The target was acyl-ACP thioesterase from Eubacteriales.

Target sequence: MVSHGIKNKNTMIQAEVRNMGVPVFTAEHTKGVCQIMFEISDEMTNSDGRMSIGSLARQMQRITEIHFDQEAGLTGEELLAKGMSWVISWTNIELERLPTKGEKVILRIWPGKNKVNLYSRIYAMYTEAGEPLMATSSLFLLMDQNTRTVAAQPEEMKIMNPVIIAGEPNLPKLQQKFPKEYRNQLLRTVSTEEIDYNGHLNNSRYLDWTEALMDEDFYAEHKPKNIWVQYAKELREGENVKLQYVWEEDVMYLRGVHNGENSFLVKMMF

Starting nanobody sequence: QVQLVESGGGLVQPGRSLRLSCAASGYTLSNYILAWYRQAPGKQRELVASIDGAGFTKYADSVKGRFTISRDNGKNTVYLQMNSLKPEDTAVYYCNVFARGYWGQGTQVTVSS

The predicted pose of the binder on its target:
């Protein structure tokens, strides 16, 4: 991953960013708002030419990293060296439609309404022509690596809450109701290729796993409207995960279970 | 119950201005993508303008430079300032909250000599 330096309080700075093999036209950061523009490539799409949910999540990770590095004044690596890391608690993705191969899109991120040591972020995605495609809210926190608890913002880090536009997250309550029984199960082992630089499974892979469970004909005929993801415990290379899932009407529920505990939960509505 | 109520439409001469308002009740608009659409007789509904929670705006080519979308979160309201109106702008105008299925009933704008 390669990035140019981005630093701005009151002016727009264009930077070139390369992430996951995808060219980026521009990255701009102004007063807590960051945006990127990119074209949907073959590598980002499933067999029907629509952007995969996993690819969407990876682009959201990319813009989030740029945004956090700029807003915090510290990179994720610098935070890790201090015994801390950014972690995501949940995300709620609302879709009008997924873009298709060859479309140019604008993806944006800005802070939502925050509480002490909790960092809400709002996303929006548009076609180049301005058609709204997606709105997302996510909650992040800073984790102390030694205690595995929420950490306070270190003094070296810039204040992450200088939001000009305050708003509520457009997501449901944190606690979603999930079924107690799951009729289907698949065992999966975390592979080396799925590990990110911090030694844990890249959590965008949860959505790749979710999409891989879809019936191909059903998925081709239906579009996801809402995706809720809850992140509980990180997974490491070689760990075995039970993917337990069930359909109830137009809703798919999935949980990843490791050592008897939930690692993640996904609710996908069509 | 969520209600979106458009107002400010009417009959105006070409070259004049109108300001449309959409007030929401039962729902807080902040951080949602808000949009104005219009539908002329015999045509499909088309996007006119959109604005997100951070103030990013997009406009249809036919209205760029003449129309301005804005929002006032304190009043829970989205606006469309329409300047230099043309007969081609004649339509019913609707406000919309992205992906939530919330639409107003519309307000008629007629531009005619």
């Amino acid at each position: 991953m390669v990035s140019h330096g981005i630093k701005n309080k009151n002016t727009m700075i264009q930077a070139e960013v390369r992430n996951m093999g995808v060219p980026v036209f521009t990255a701009e950061h102004t007063k807590g708002v960051c945006q990127i523009m990119f074209e949907i490539s073959d590598e980002m799409t499933n067999s029907d030419g629509r952007m995969s949910i996993g690819s969407l999540a990876r682009q959201m990770q990319r813009i989030t990293e740029i945004h956090f590095d700029q807003e915090a004044g510290l990179t994720g690596e610098e935070l890790l060296a201090k015994g801390m890391s950014w972690v995501i608690s949940w995300t709620n993705i609302e879709l009008e439609r997924l873009p298709t191969k060859g479309e140019k899109v604008i993806l944006r991120i800005w802070p939502g309404k925050n509480k002490v040591n909790l960092y809400s972020r709002i996303y929006a995605m548009y076609t180049e022509a301005g058609e709204p495609l997606m709105a997302t809210s996510s909650l992040f926190l800073l984790m102390d690596q030694n205690t595995r608890t929420v950490a306070a913002q270190p003094e070296e880090m810039k204040i992450m809450n200088p939001v000009i536009i305050a708003g509520e997250p457009n997501l449901p309550k944190l606690q979603q109701k999930f079924p107690k029984e799951y009729r289907n199960q698949l065992l999966r082992t975390v592979s080396t290729e799925e590990i990110d630089y911090n030694g844990h499974l890249n959590n965008s892979r949860y959505l790749d796993w979710t999409e891989a469970l879809m019936d191909e004909d059903f998925y081709a005929e239906h579009k996801p409207k809402n995706i809720w993801v809850q992140y509980a415990k990180e997974l490491r290379e070689g760990e075995n995960v039970k993917l337990q899932y069930v359909w109830e009407e137009d809703v798919m529920y999935l949980r990843g279970v490791h050592n008897g505990e939930n690692s993640f939960l996904v609710k996908m509505m069509f | 119950q969520v209600q979106l109520v458009e107002s400010g439409g009417g009959l105006v001469q070409p070259g004049r201005s109108l300001r449309l308002s959409c007030a929401a009740s039962g729902y807080t608009l902040s951080n949602y993508i808000l949009a104005w659409y219009r539908q002329a007789p015999g045509k499909q509904r088309e996007l006119v303008a959109s604005i997100d929670g951070a103030g990013f705006t997009k406009y249809a080519d036919s209205v760029k430079g003449r129309f301005t979308i804005s929002r006032d979160n304190g009043k829970n309201t989205v606006y469309l300032q329409m300047n230099s109106l043309k007969p081609e702008d004649t339509a019913v105008y609707y406000c919309n909250v992205f992906a939530r299925g919330y639409w107003g009933q519309g307000t008629q704008v007629t531009v005619s000599s």

All structures and outcomes described here are computed predictions, and none has been tested by experiment.

## Trial 1: Y32S and F98H

For Y32S with F98H, the model expected binding to fall sharply. The binder's Y32, in CDR1, had no consistent target contact, whereas its F98, in CDR3, lay against target E96, P132, L133, M134 and A135. The variant could not be placed reliably on the target. Putting a smaller, more polar histidine on this largely hydrophobic patch was the likelier cause, although the mutations were not tested separately. The starting sequence remained the working design.

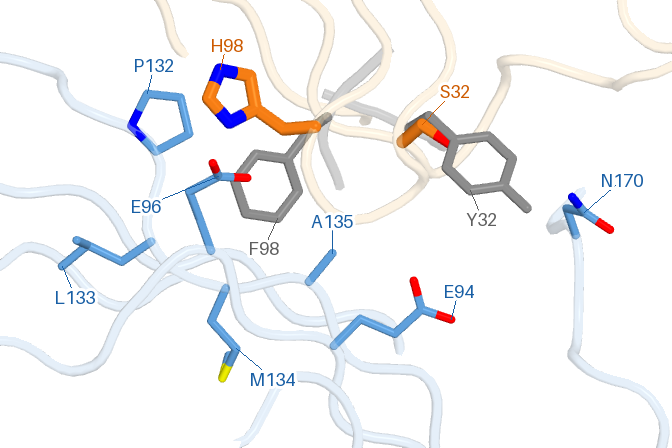
F98H and Y32S are shown with target E94, E96, P132 to A135 and N170, with old side chains gray, new ones orange and target residues blue. Dashes in these pictures mark polar contacts in a single prediction; the text goes by what most predictions agree on, which may be fewer bonds.

## Trial 2: Y32H and G53N

Given Y32H and G53N, the model expected diminished binding. The binder's new H32 reached target N170. In CDR2, G53 had only grazed target W110 and I165, and N53 now rested against W110. These added contacts did not explain the loss. The loop may have needed glycine's small size or backbone freedom, but either mutation could have been responsible. Neither was kept.

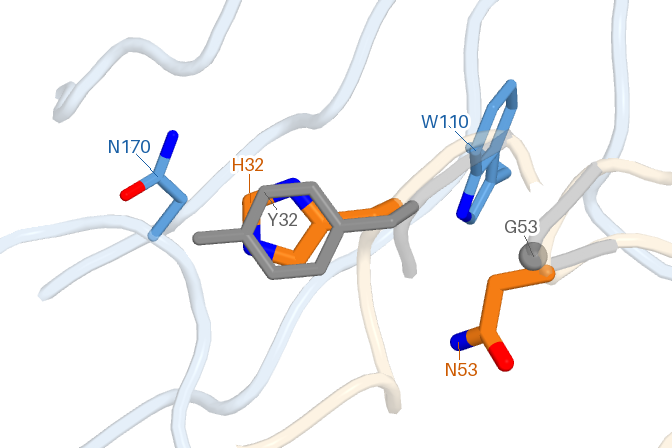
G53N and Y32H are shown with target W110 and N170.

## Trial 3: K58D

The predicted verdict on K58D was strongly detrimental. The binder's K58, in CDR2, had hydrogen-bonded to the backbone of target E128 and leaned on G130. With aspartate, no dependable binding arrangement emerged. This short, negative side chain cannot donate lysine's hydrogen bond, and it may also have been repelled by a target loop carrying E128 and E131. The working design was unchanged.

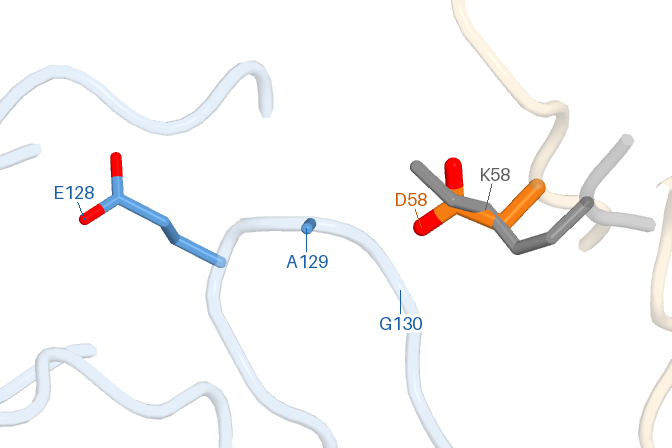
K58D is shown with target E128, A129 and G130.

## Trial 4: G53I and A54I

With G53I and A54I, the binder was expected to bind much less tightly. Its A54 had sat against target W110, which G53 also brushed, and the variant had no clear placement. Adjacent bulky, branched side chains probably crowded this spot or distorted the CDR2 turn. Both mutations were discarded.

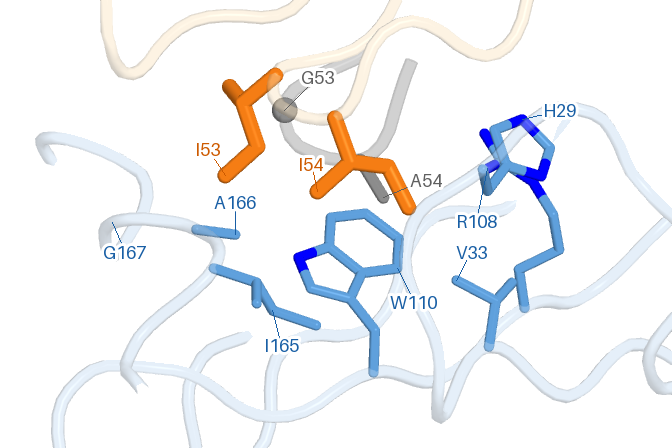
G53I and A54I are shown with target residues including V33, R108, W110 and I165.

## Trial 5: A54G and A99P

For A54G with A99P, the model expected binding to hold roughly steady. Binder position 54 traded its contact with target W110 for a hydrogen bond from its backbone to target R108. In CDR3, A99 had scarcely reached target E94 and E96, while P99 settled against E94 and A135. Elsewhere, binder Y37 gained a hydrogen bond to target E131, and binder K58 met target A129. Gains and losses may have cancelled, and neither mutation was carried forward.

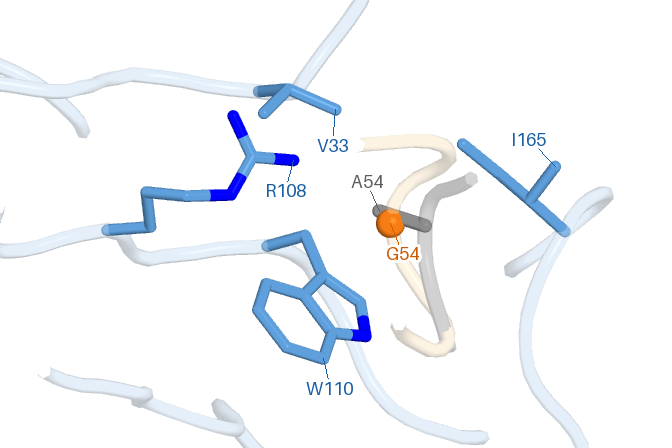
A54G is shown with target V33, R108, W110 and I165.

## Trial 6: K58Y

Given K58Y, the model expected improved binding. The binder gave up lysine's hydrogen bond to the backbone of target E128, but Y58 lay along target A129, G130 and E131 and hydrogen-bonded to E131. The binder's nearby F56 also gained contact with target G130. Tyrosine plausibly suited this loop because its flat ring could cover the small alanine and glycine while the residue still offered a hydrogen bond. K58Y entered the working design.

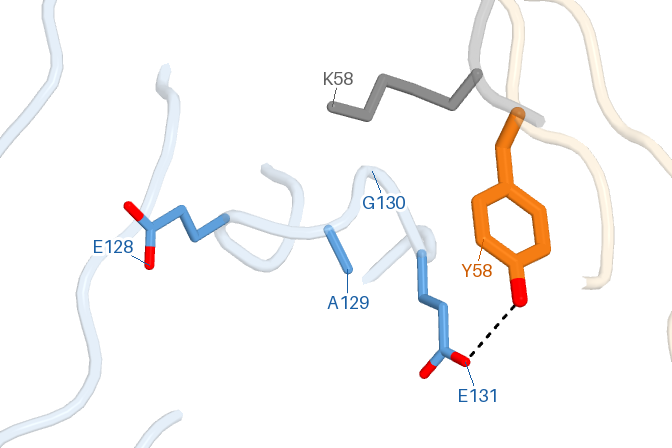
K58Y is shown with target E128, A129, G130 and E131.

## Trial 7: S50D and R100L

The variant carrying S50D and R100L received a strongly detrimental prediction. The binder's S50, in CDR2, had lightly touched target P132, and its R100, in CDR3, had formed a salt bridge with target E94. The model found no convincing arrangement for the variant. Leucine could not preserve the charge pair, and aspartate may have been costly to bury near the proline, so either could have done the damage. Both were dropped.

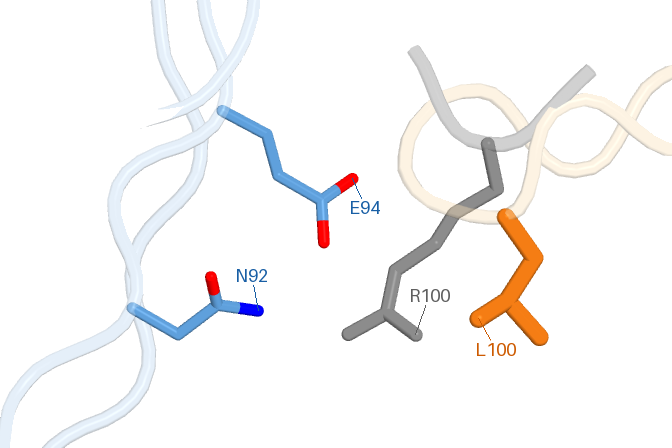
R100L is shown laid onto the earlier design's pose, with target N92 and E94.

## Trial 8: Y58N

With Y58N, the binder was expected to bind less tightly. Its N58 still touched target G130 but lost tyrosine's contacts with A129 and E131, including the hydrogen bond. Binder N31 also parted from target I122, and binder F56 from target G130. Asparagine can form hydrogen bonds too, so the result suggested that tyrosine's reach and broad surface mattered. The working design retained Y58.

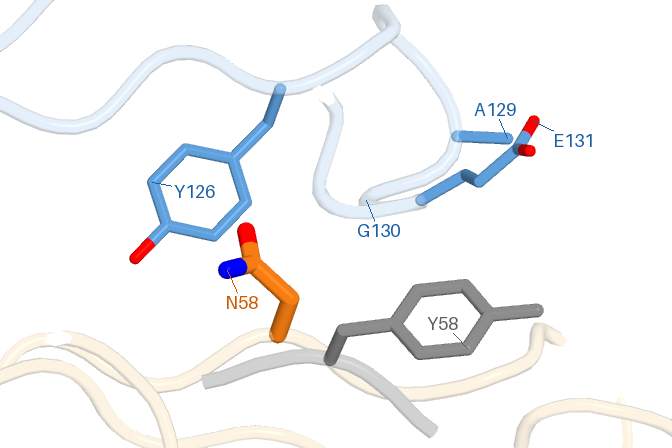
Y58N is shown with target Y126, A129, G130 and E131.

## Trial 9: S30V

For S30V, the model expected binding to stay about the same. In CDR1, the binder's S30 had rested on target A166, and V30 rested on neighboring G167 instead. Exchanging one loop contact for another apparently gave the more hydrophobic side chain little to gain. The mutation was not adopted.

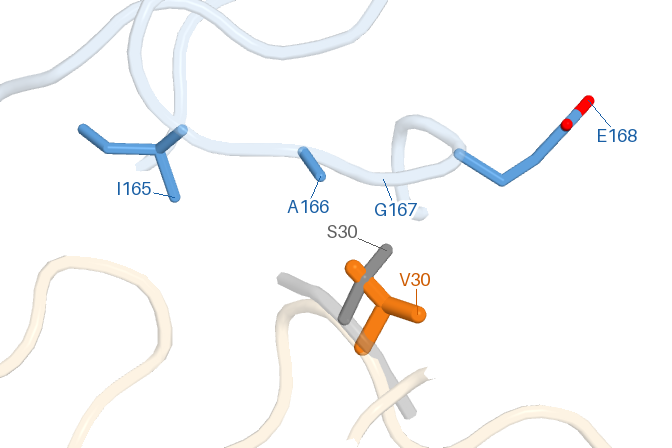
S30V is shown with target I165, A166, G167 and E168.

## Trial 10: F98P

Given F98P, the model expected greatly diminished binding. Where the binder's F98 had spanned target E96 and P132 through A135, proline reached only P132. The binder also shifted on the target, separating its F56 from target G130 and loosening its Y58 from target E131. This lone mutation showed the importance of position 98, though it could not distinguish loss of the aromatic ring from proline's constraint on the backbone. F98 stayed.

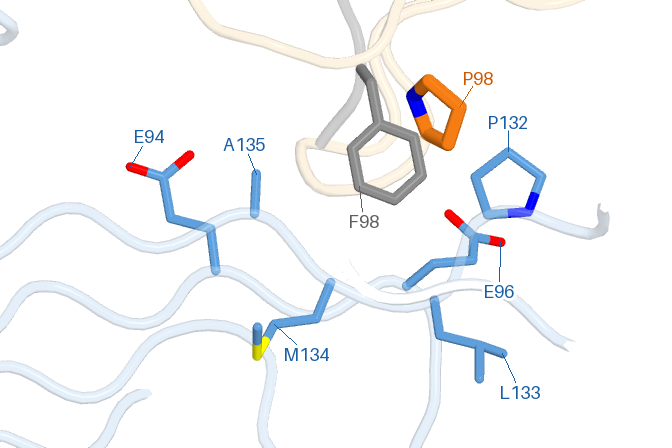
F98P is shown with target E94, E96 and P132 to A135.

## Trial 11: Y32R and A99L

The computed verdict on Y32R with A99L was beneficial. The binder's R32 reached target N170, where tyrosine had made no lasting contact. Its A99 had touched only target E94, while L99 extended along the strand over E94, L95 and E96. Binder F98 lost contact with target A135, and binder R100 fitted less closely against target E94 but kept its salt bridge.

Leucine may have helped by covering more of the strand, since even glutamates have nonpolar stems, and arginine may have complemented the acidic surroundings. Their contributions were not separated, and both joined the working design.

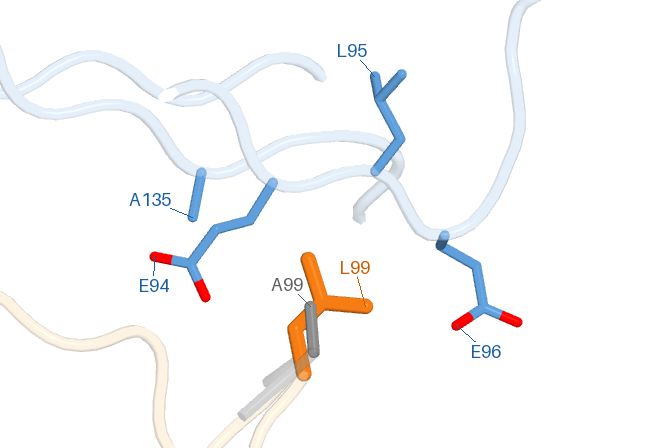
A99L is shown with target E94, L95, E96 and A135.

## Trial 12: F98I and R100Y

With F98I and R100Y, the binder was expected to bind far less tightly. Its F98 had covered target E96, P132 and L133, but I98 only skimmed P132. In place of the salt bridge, binder Y100 lay against target E94 and hydrogen-bonded to it and to the backbone of target N170. Binder L99 gained target M134 and A135, while binder Y58 lost its hydrogen bond to target E131. The new contacts apparently could not make up for losing the ring at position 98, the charge at 100, or both. Neither mutation was kept.

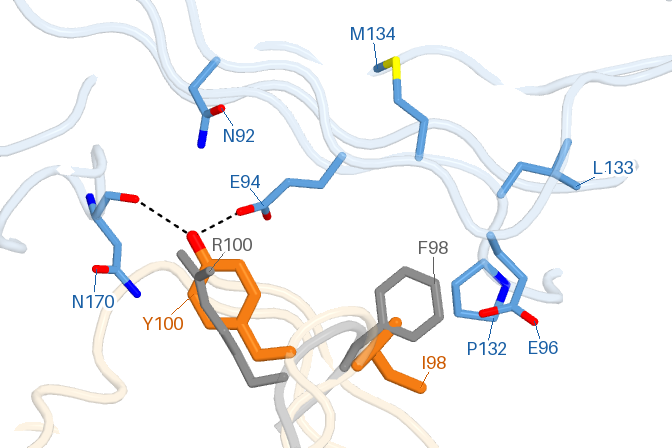
F98I and R100Y are shown with target residues including E94, E96, P132, L133 and N170.

## Trial 13: L29S and F56L

For L29S with F56L, the model expected binding to fall steeply. In CDR1, binder position 29 lost a marginal contact with target N170. In CDR2, F56 had spread across target I106, R108, Y126 and G130, whereas L56 retained only R108. Hydrogen bonds from binder N31 to target W110 and from binder Y58 to target E131 disappeared, as did the contact between binder R32 and target N170. Leucine probably could not replace the broad aromatic face, though serine may also have unsettled CDR1. The working design was unchanged.

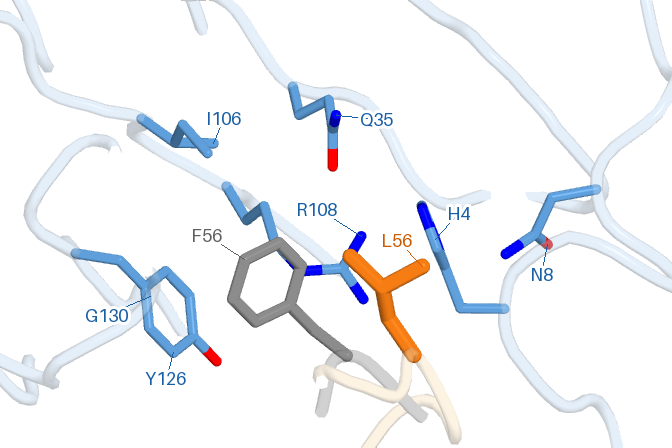
F56L is shown with target residues including I106, R108, Y126 and G130.

## Trial 14: L34M and R100K

Given L34M and R100K, the model expected improved binding. Neither leucine nor methionine at binder position 34 touched the target consistently, and binder K100 kept the salt bridge to target E94. Binder R32 lost its contact with target N170. The contacts did not explain the gain, which could have come from either mutation. Both were carried forward.

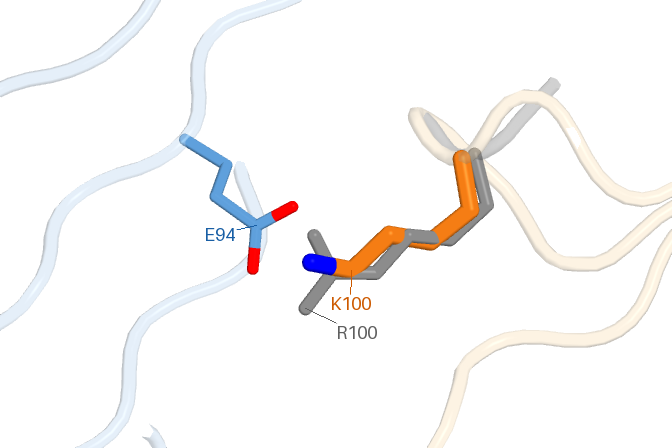
R100K is shown with target E94.

## The final design and what the target favored

The best design combined Y32R, L34M, K58Y, A99L and R100K. It was predicted to bind far better than the starting nanobody, with a confidently modelled interface.

Final sequence: QVQLVESGGGLVQPGRSLRLSCAASGYTLSNRIMAWYRQAPGKQRELVASIDGAGFTYYADSVKGRFTISRDNGKNTVYLQMNSLKPEDTAVYYCNVFLKGYWGQGTQVTVSS

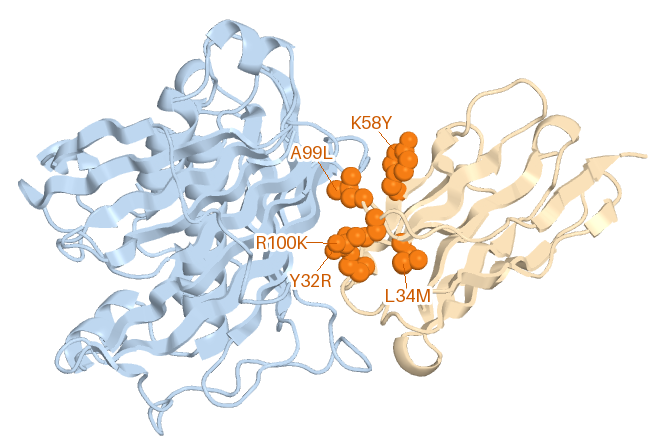
The final complex is shown with the target pale blue, the binder pale orange and the side chains that differ from the start as orange spheres.

The predictions favored aromatic side chains at the binder's main packing positions: F56 against target I106, R108, Y126 and G130, Y58 along target A129 to E131, and F98 over target E96, P132 and L133. Single mutations supported Y58 and F98, while the evidence for F56 came from a pair. Around target E94, they favored leucine at binder position 99 and positive charges at 32 and 100, both of which formed salt bridges with E94 in the final model. These preferences also came from paired mutations.

Unmutated binder residues supplied further anchors, although their alternatives went untested. Binder D52 formed a salt bridge with target R108 and a hydrogen bond with target Y126, and binder N31 hydrogen-bonded to target W110.

The predictions disfavored aspartate or asparagine at binder position 58 and every variant lacking F98. With less certainty about the cause, they also disfavored losing the ring at 56 or the positive charge at 100, and adding bulk at 53 and 54, where small residues sat beside target W110.